Client: My target is a serine aminopeptidase S33 domain-containing protein from Brassica, and my binder is an antibody Fv. How does the starting design sit on it?

Target: MDSSPKGNSACAQQQQKMEIQNSHNEKLVGLLHETGSREVVVLCHGFKSDKNNTILKNVAAAIEKEGISSFRFDFSGNGESEGGFNYGNYKYEADDLHSVIQHFSNTNRVVTTIIGHSRGGNVVLLYASKYCNDGNVRNIISISGRYDLKKGIRLGDG

Starting design: VH: QVQLVQSGAEVKKPGASVKVSCKASGYTSTDLSSNWVRQAPGQGLEWMGDIITDEDSTQYDKKFQGRVTMTRDTSISTAYMELSRLRSDDTAVYYCARIYDDLENLGLELVWGQGTTVTVSS VL: DIQMTQSPSFLSASVGDRVTITCRASQGIRSKLAWYQQKPEKAPKRLIYAASNLESGVPSRFSGSGSGTEFTLTISSLQPEDFATYYCQQYGGDTYTFGQGTKLEIK

Consultant: It has no reliable placement, so its contacts cannot be assigned. All structures and outcomes here are computed from models of the interface, not measured. Residues are numbered sequentially along each chain, not by an antibody scheme.

Client: What does heavy L110P do in CDR-H3?

Consultant: Predicted binding is weaker. Proline restricts the backbone and removes its amide hydrogen, which may not suit this loop, but neither version has a dependable pose to confirm that.

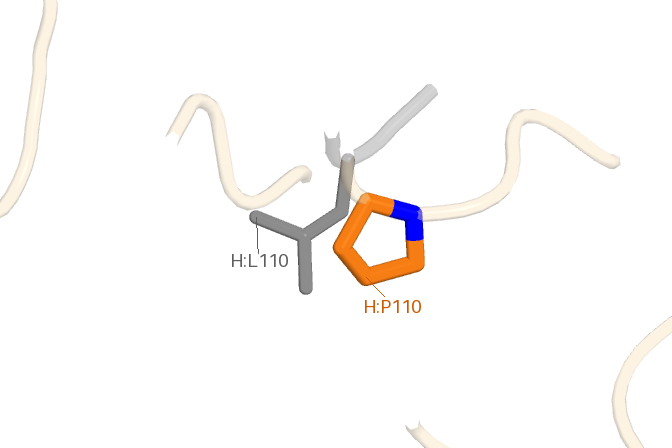
Heavy L110P, with the old side chain gray and the new one orange; target residues, blue in close-ups, are too distant to appear here. The close-ups each come from a single predicted structure, whose polar contacts are dashed; the text follows the consensus of the predictions, so the two can differ.

Client: And heavy D101Q, in the same loop?

Consultant: The predicted effect is negative. Glutamine is longer than aspartate and lacks its charge. Either difference could matter, but the binder's placement is uncertain before and after.

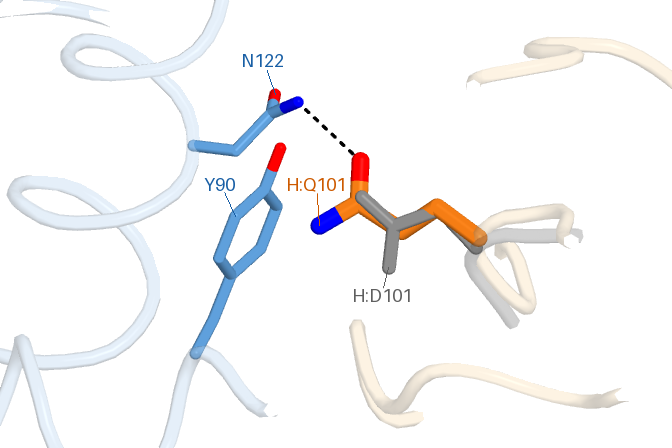
Heavy D101Q near target Tyr90 and Asn122, with the old binder overlaid on the new pose.

Client: What about proline there, heavy D101P?

Consultant: This also weakens predicted binding, with no settled pose. Glutamine and proline are very different, yet both remove the carboxylate, which suggests that group is useful.

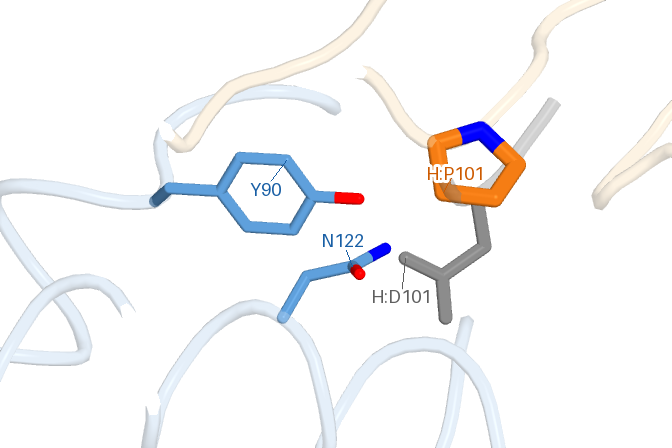
Heavy D101P near target Tyr90 and Asn122, with the old binder overlaid on the new pose.

Client: How does heavy L103H/light Y49S fare?

Consultant: Predicted binding is weaker. A CDR-H3 leucine becomes more polar, and a light framework position loses its aromatic ring. No trustworthy contacts explain the result, and the two mutations cannot be separated.

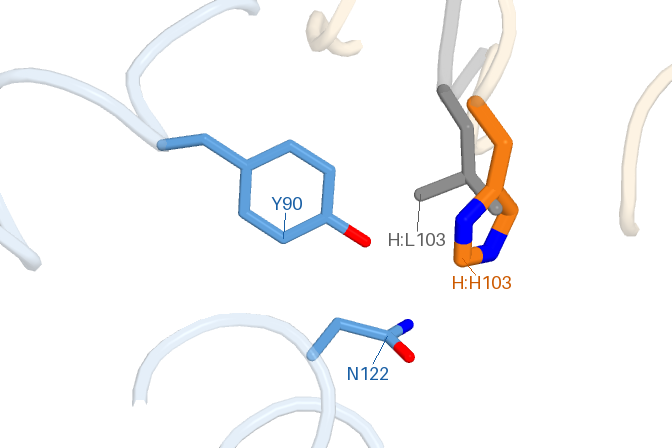
Heavy L103H with target Tyr90 and Asn122.

Client: What happens with heavy S57T in CDR-H2?

Consultant: Predicted binding is about the same. Threonine keeps the hydroxyl and adds a methyl group, a modest change that leaves the pose unresolved. The mutation is not carried forward.

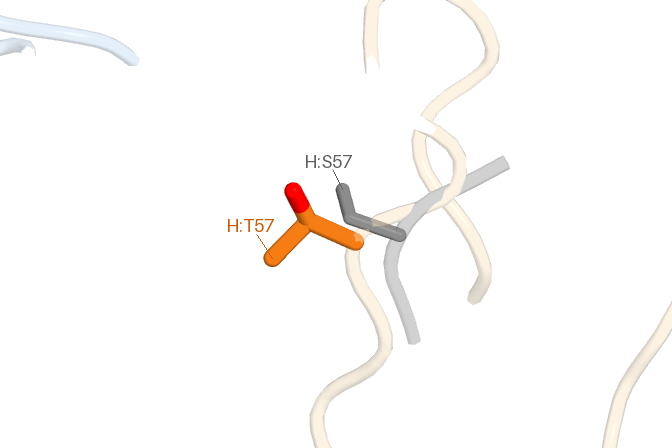
Heavy S57T, with no target residue near enough to draw.

Client: And heavy D101S/light R30Q?

Consultant: The predicted effect is negative. CDR-H3 loses an acidic side chain and CDR-L1 a basic one. That fits a preference for heavy Asp101, though the light mutation may contribute and there are no reliable contacts to compare.

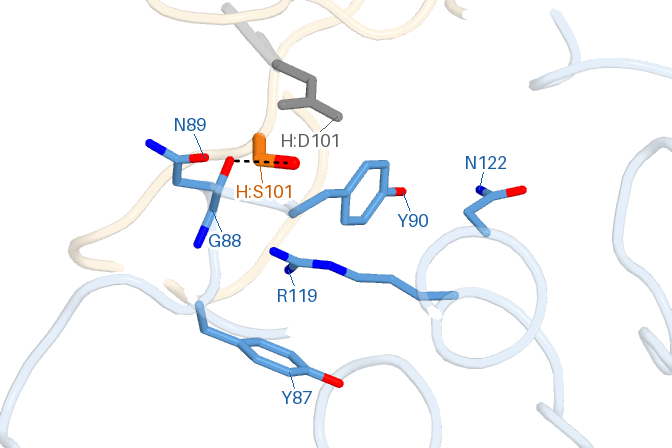
Heavy D101S among target residues including Tyr90, Arg119 and Asn122.

Client: What about heavy L106G/light R30N, in those same loops?

Consultant: This mutant is predicted to bind more weakly. Glycine removes a hydrophobic side chain and may loosen CDR-H3, while asparagine removes a charge from CDR-L1. With the placement still uncertain, the cause stays open.

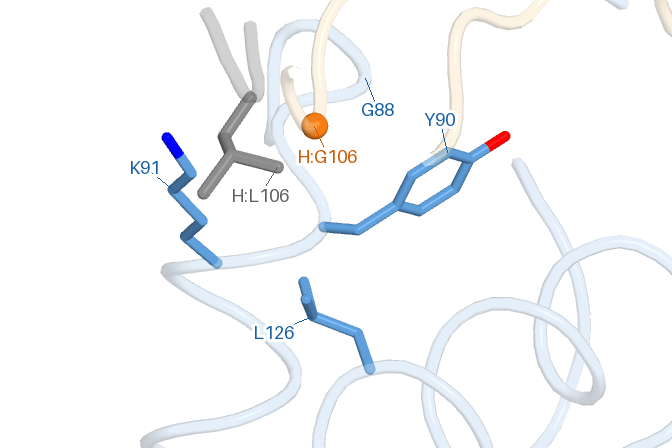
Heavy L106G with target Gly88, Tyr90, Lys91 and Leu126.

Client: How does light N53F in CDR-L2 do?

Consultant: Predicted binding is weaker. A small polar amide gives way to a hydrophobic ring, but neither design docks convincingly, so contacts offer no explanation.

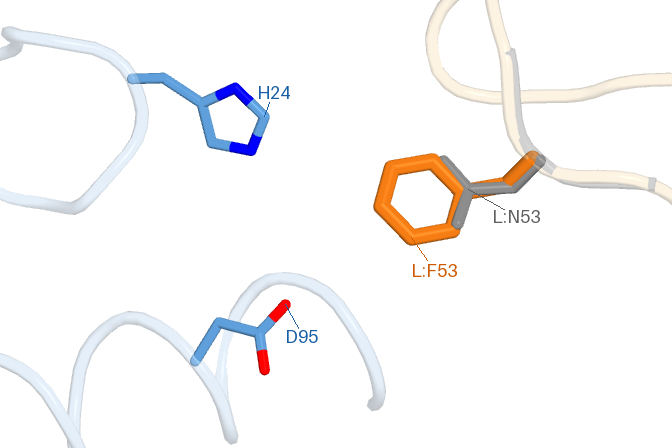
Light N53F near target His24 and Asp95, with the old binder overlaid on the new pose.

Client: Back in CDR-H3, what does heavy L108H do?

Consultant: Its predicted effect is negative. Histidine keeps the position bulky while making it more polar, and the binder still finds no clear seat on the target.

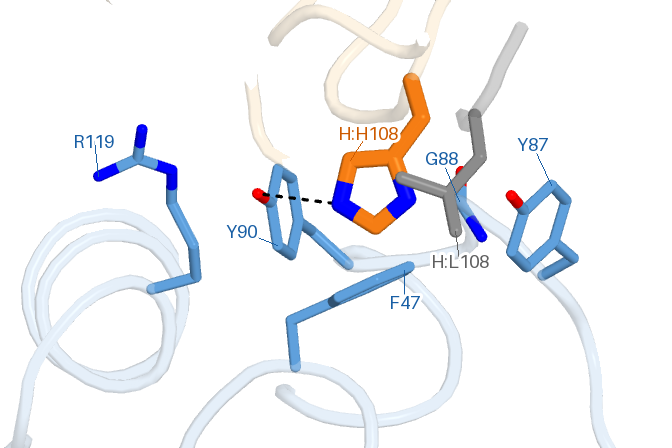
Heavy L108H among target residues including Phe47, Tyr87 and Arg119.

Client: And heavy D101F?

Consultant: Predicted binding is weaker, again without a dependable pose. An aromatic ring is another unfavorable substitute for heavy Asp101, consistent with a need for a short acidic side chain. The starting design remains the running best.

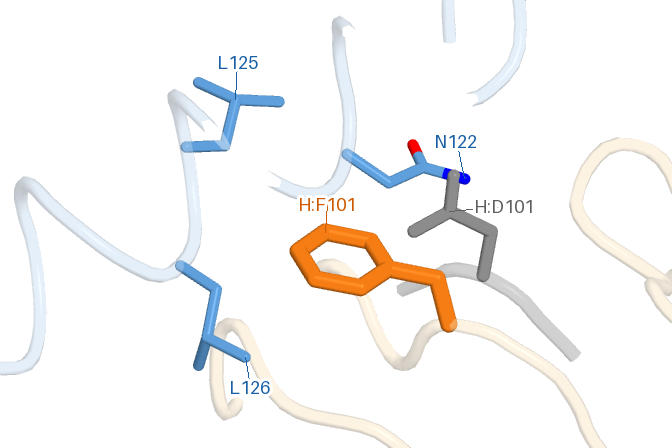
Heavy D101F near target Asn122, Leu125 and Leu126, with the old binder overlaid on the new pose.

Client: What about heavy L108A?

Consultant: Predicted binding is much stronger, and this mutant becomes the running best. Where the leucine version had no reliable placement, the binder now takes a defined pose, with heavy Ala108 resting against target Tyr87. Since alanine outperforms both leucine and histidine, the likely reason is size: a methyl group may touch the tyrosine while leaving room for the rest of CDR-H3 to approach.

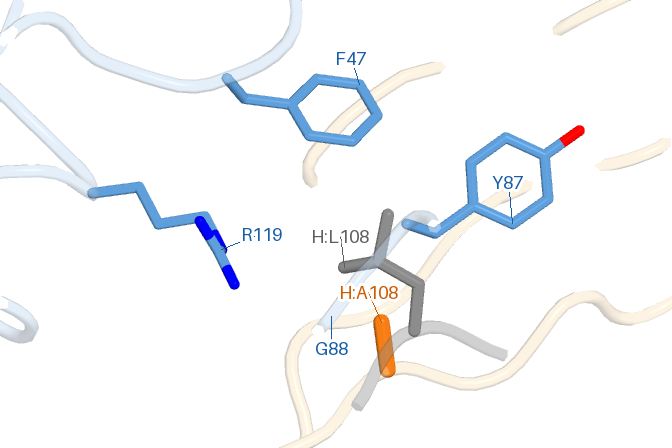
Heavy L108A with target Phe47, Tyr87, Gly88 and Arg119.

Client: On that background, how does heavy G107F/L110D fare?

Consultant: The predicted effect is strongly negative. In the running best, heavy Gly107 just grazes target Gly88 and Tyr90, and heavy Leu110 lies against target Tyr87. The mutant loses the defined pose. Phenylalanine may crowd a close approach, and aspartate puts a charge where there was hydrophobic packing. Either CDR-H3 mutation could be responsible.

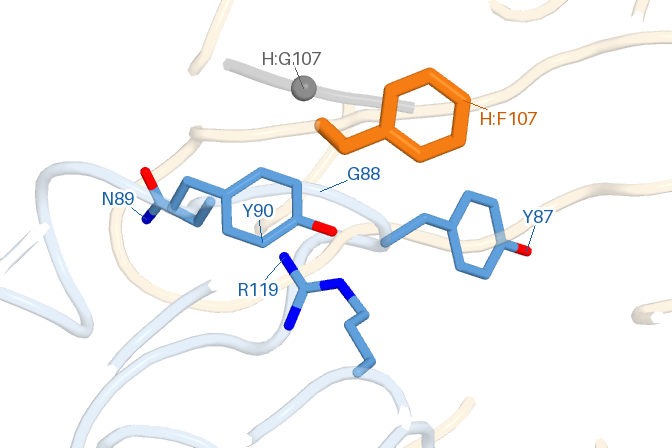
Heavy G107F overlaid on the earlier pose, near target residues including Tyr87, Gly88 and Tyr90.

Client: And heavy L103H/light Y96M, in CDR-H3 and CDR-L3?

Consultant: Predicted binding is far weaker. Beforehand, heavy Leu103 sits against target Tyr90 and Asn122, while light Tyr96 both touches and hydrogen-bonds to target Lys48. Afterwards, no reliable pose remains. Methionine lacks tyrosine's hydroxyl and ring, and histidine may pack less well than leucine. Heavy L103H has now appeared in two unfavorable pairs, but never alone, so its share is unknown.

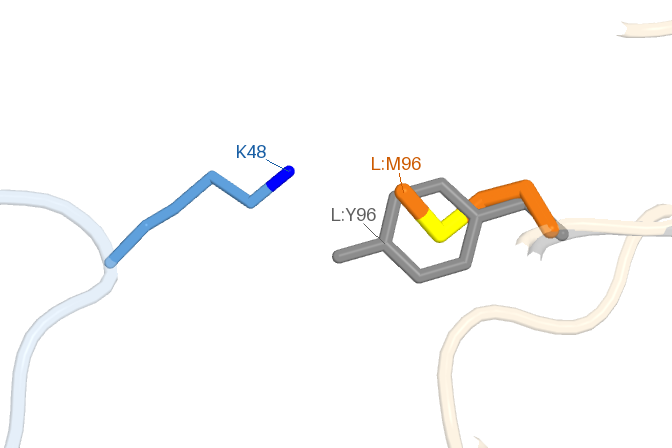
Light Y96M overlaid on the earlier pose, beside target Lys48.

Client: What does heavy D101A do?

Consultant: It has a large negative predicted effect. In the running best, heavy Asp101 hydrogen-bonds to target Tyr90 and Asn122 and also presses against that tyrosine. Alanine's side chain cannot form such bonds, and this mutation alone leaves the placement uncertain. The aspartate therefore appears to be a polar anchor, in keeping with the results for glutamine, proline, phenylalanine and the paired serine.

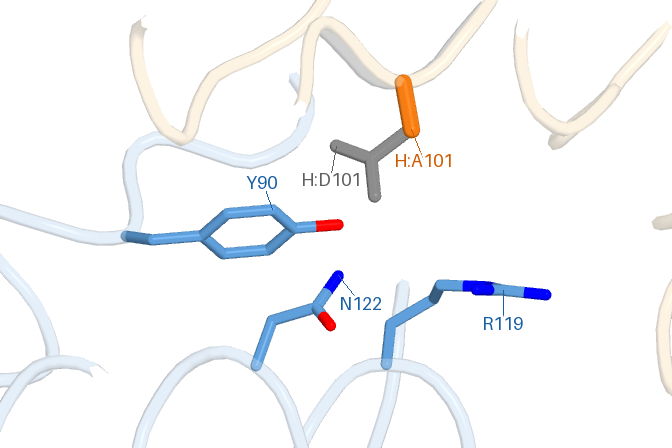
Heavy D101A with target Tyr90, Arg119 and Asn122.

Client: How about heavy E55D/light Y91F, in CDR-H2 and CDR-L3?

Consultant: Predicted binding is much stronger, and both mutations join heavy L108A in the running best. Heavy Glu55 hydrogen-bonds to target Asn53, whereas the shorter aspartate makes no consistent contact. Light Tyr91 lies against target Phe85 and hydrogen-bonds to its backbone. Phenylalanine gives up that bond but touches both target Phe85 and Tyr87.

Other contacts shift too. Light Lys32 now meets target Phe85, and light Ala50 gains a hydrogen bond with it, backbone to backbone, while light Arg46 stops packing against target Tyr87. Removing the hydroxyl may let this target loop settle more closely into the light chain, but neither mutation is tested alone, so the credit belongs to the pair.

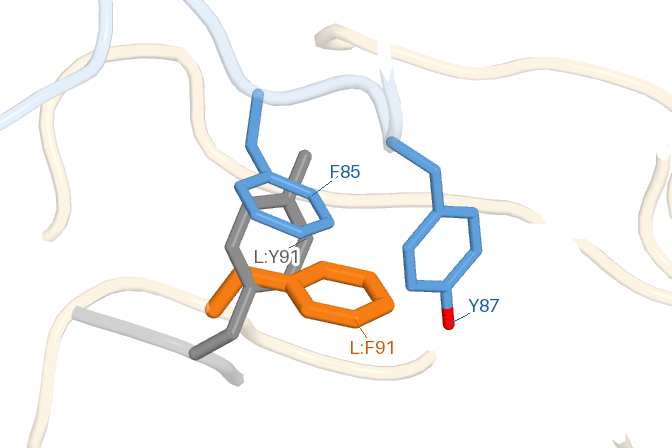
Light Y91F with target Phe85 and Tyr87.

Client: And heavy I99T/L110D in CDR-H3?

Consultant: Predicted binding is far weaker, so the running best stands. Heavy Ile99 nestles against target Phe47 and Tyr87, and heavy Leu110 also meets that tyrosine. With threonine and aspartate, the defined pose disappears, plausibly because polar groups cover these rings poorly. Both mutants containing heavy L110D fare much worse, which makes it suspect, though neither isolates it.

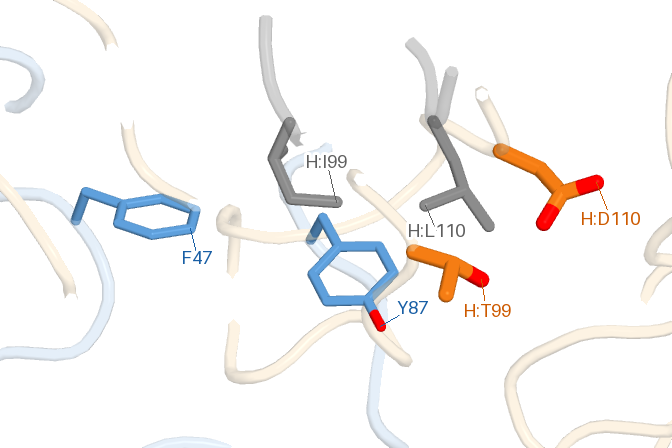
Heavy I99T/L110D overlaid on the earlier pose, with target Phe47 and Tyr87.

Client: Which design comes out best overall?

Consultant: The one carrying heavy E55D/L108A and light Y91F. Its predicted binding is much stronger than the starting design's, and its modelled interface is well defined.

Final design: VH: QVQLVQSGAEVKKPGASVKVSCKASGYTSTDLSSNWVRQAPGQGLEWMGDIITDDDSTQYDKKFQGRVTMTRDTSISTAYMELSRLRSDDTAVYYCARIYDDLENLGAELVWGQGTTVTVSS VL: DIQMTQSPSFLSASVGDRVTITCRASQGIRSKLAWYQQKPEKAPKRLIYAASNLESGVPSRFSGSGSGTEFTLTISSLQPEDFATYYCQQFGGDTYTFGQGTKLEIK

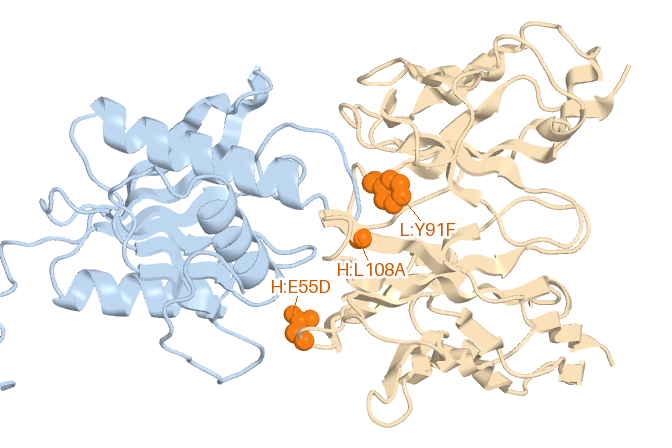
The whole final complex, with the target pale blue, the binder pale orange and the side chains that differ from the start as orange spheres.

Client: What does this target want from a binder?

Consultant: The predictions favor hydrophobic cover for its aromatic residues. Target Tyr87 is met by heavy Ile99, Ala108 and Leu110 and by light Phe91, which also reaches target Phe85. Heavy Leu32, Ile52 and Ile99 cover target Phe47, and heavy Leu103 and Leu106 lie against target Tyr90. Fit appears to count for more than bulk, since heavy position 108 does best with a small side chain.

They also favor well-placed polar partners. The best supported is heavy Asp101, which hydrogen-bonds to target Tyr90 and Asn122 and, in the final model, forms a salt bridge with target Arg119. Target Lys48 pairs with acidic heavy Asp50 and hydrogen-bonds to light Tyr96. Backbone hydrogen bonds link heavy Leu106 to target Tyr90 and light Ala50 to target Phe85.

The predictions argue against replacing heavy Asp101, placing a bulky residue at heavy 108, or putting proline at heavy 110. Less certainly, because the evidence comes from paired mutations, they discourage bulk at heavy 107, polar replacements for the hydrophobic CDR-H3 contacts, and loss of light Tyr96.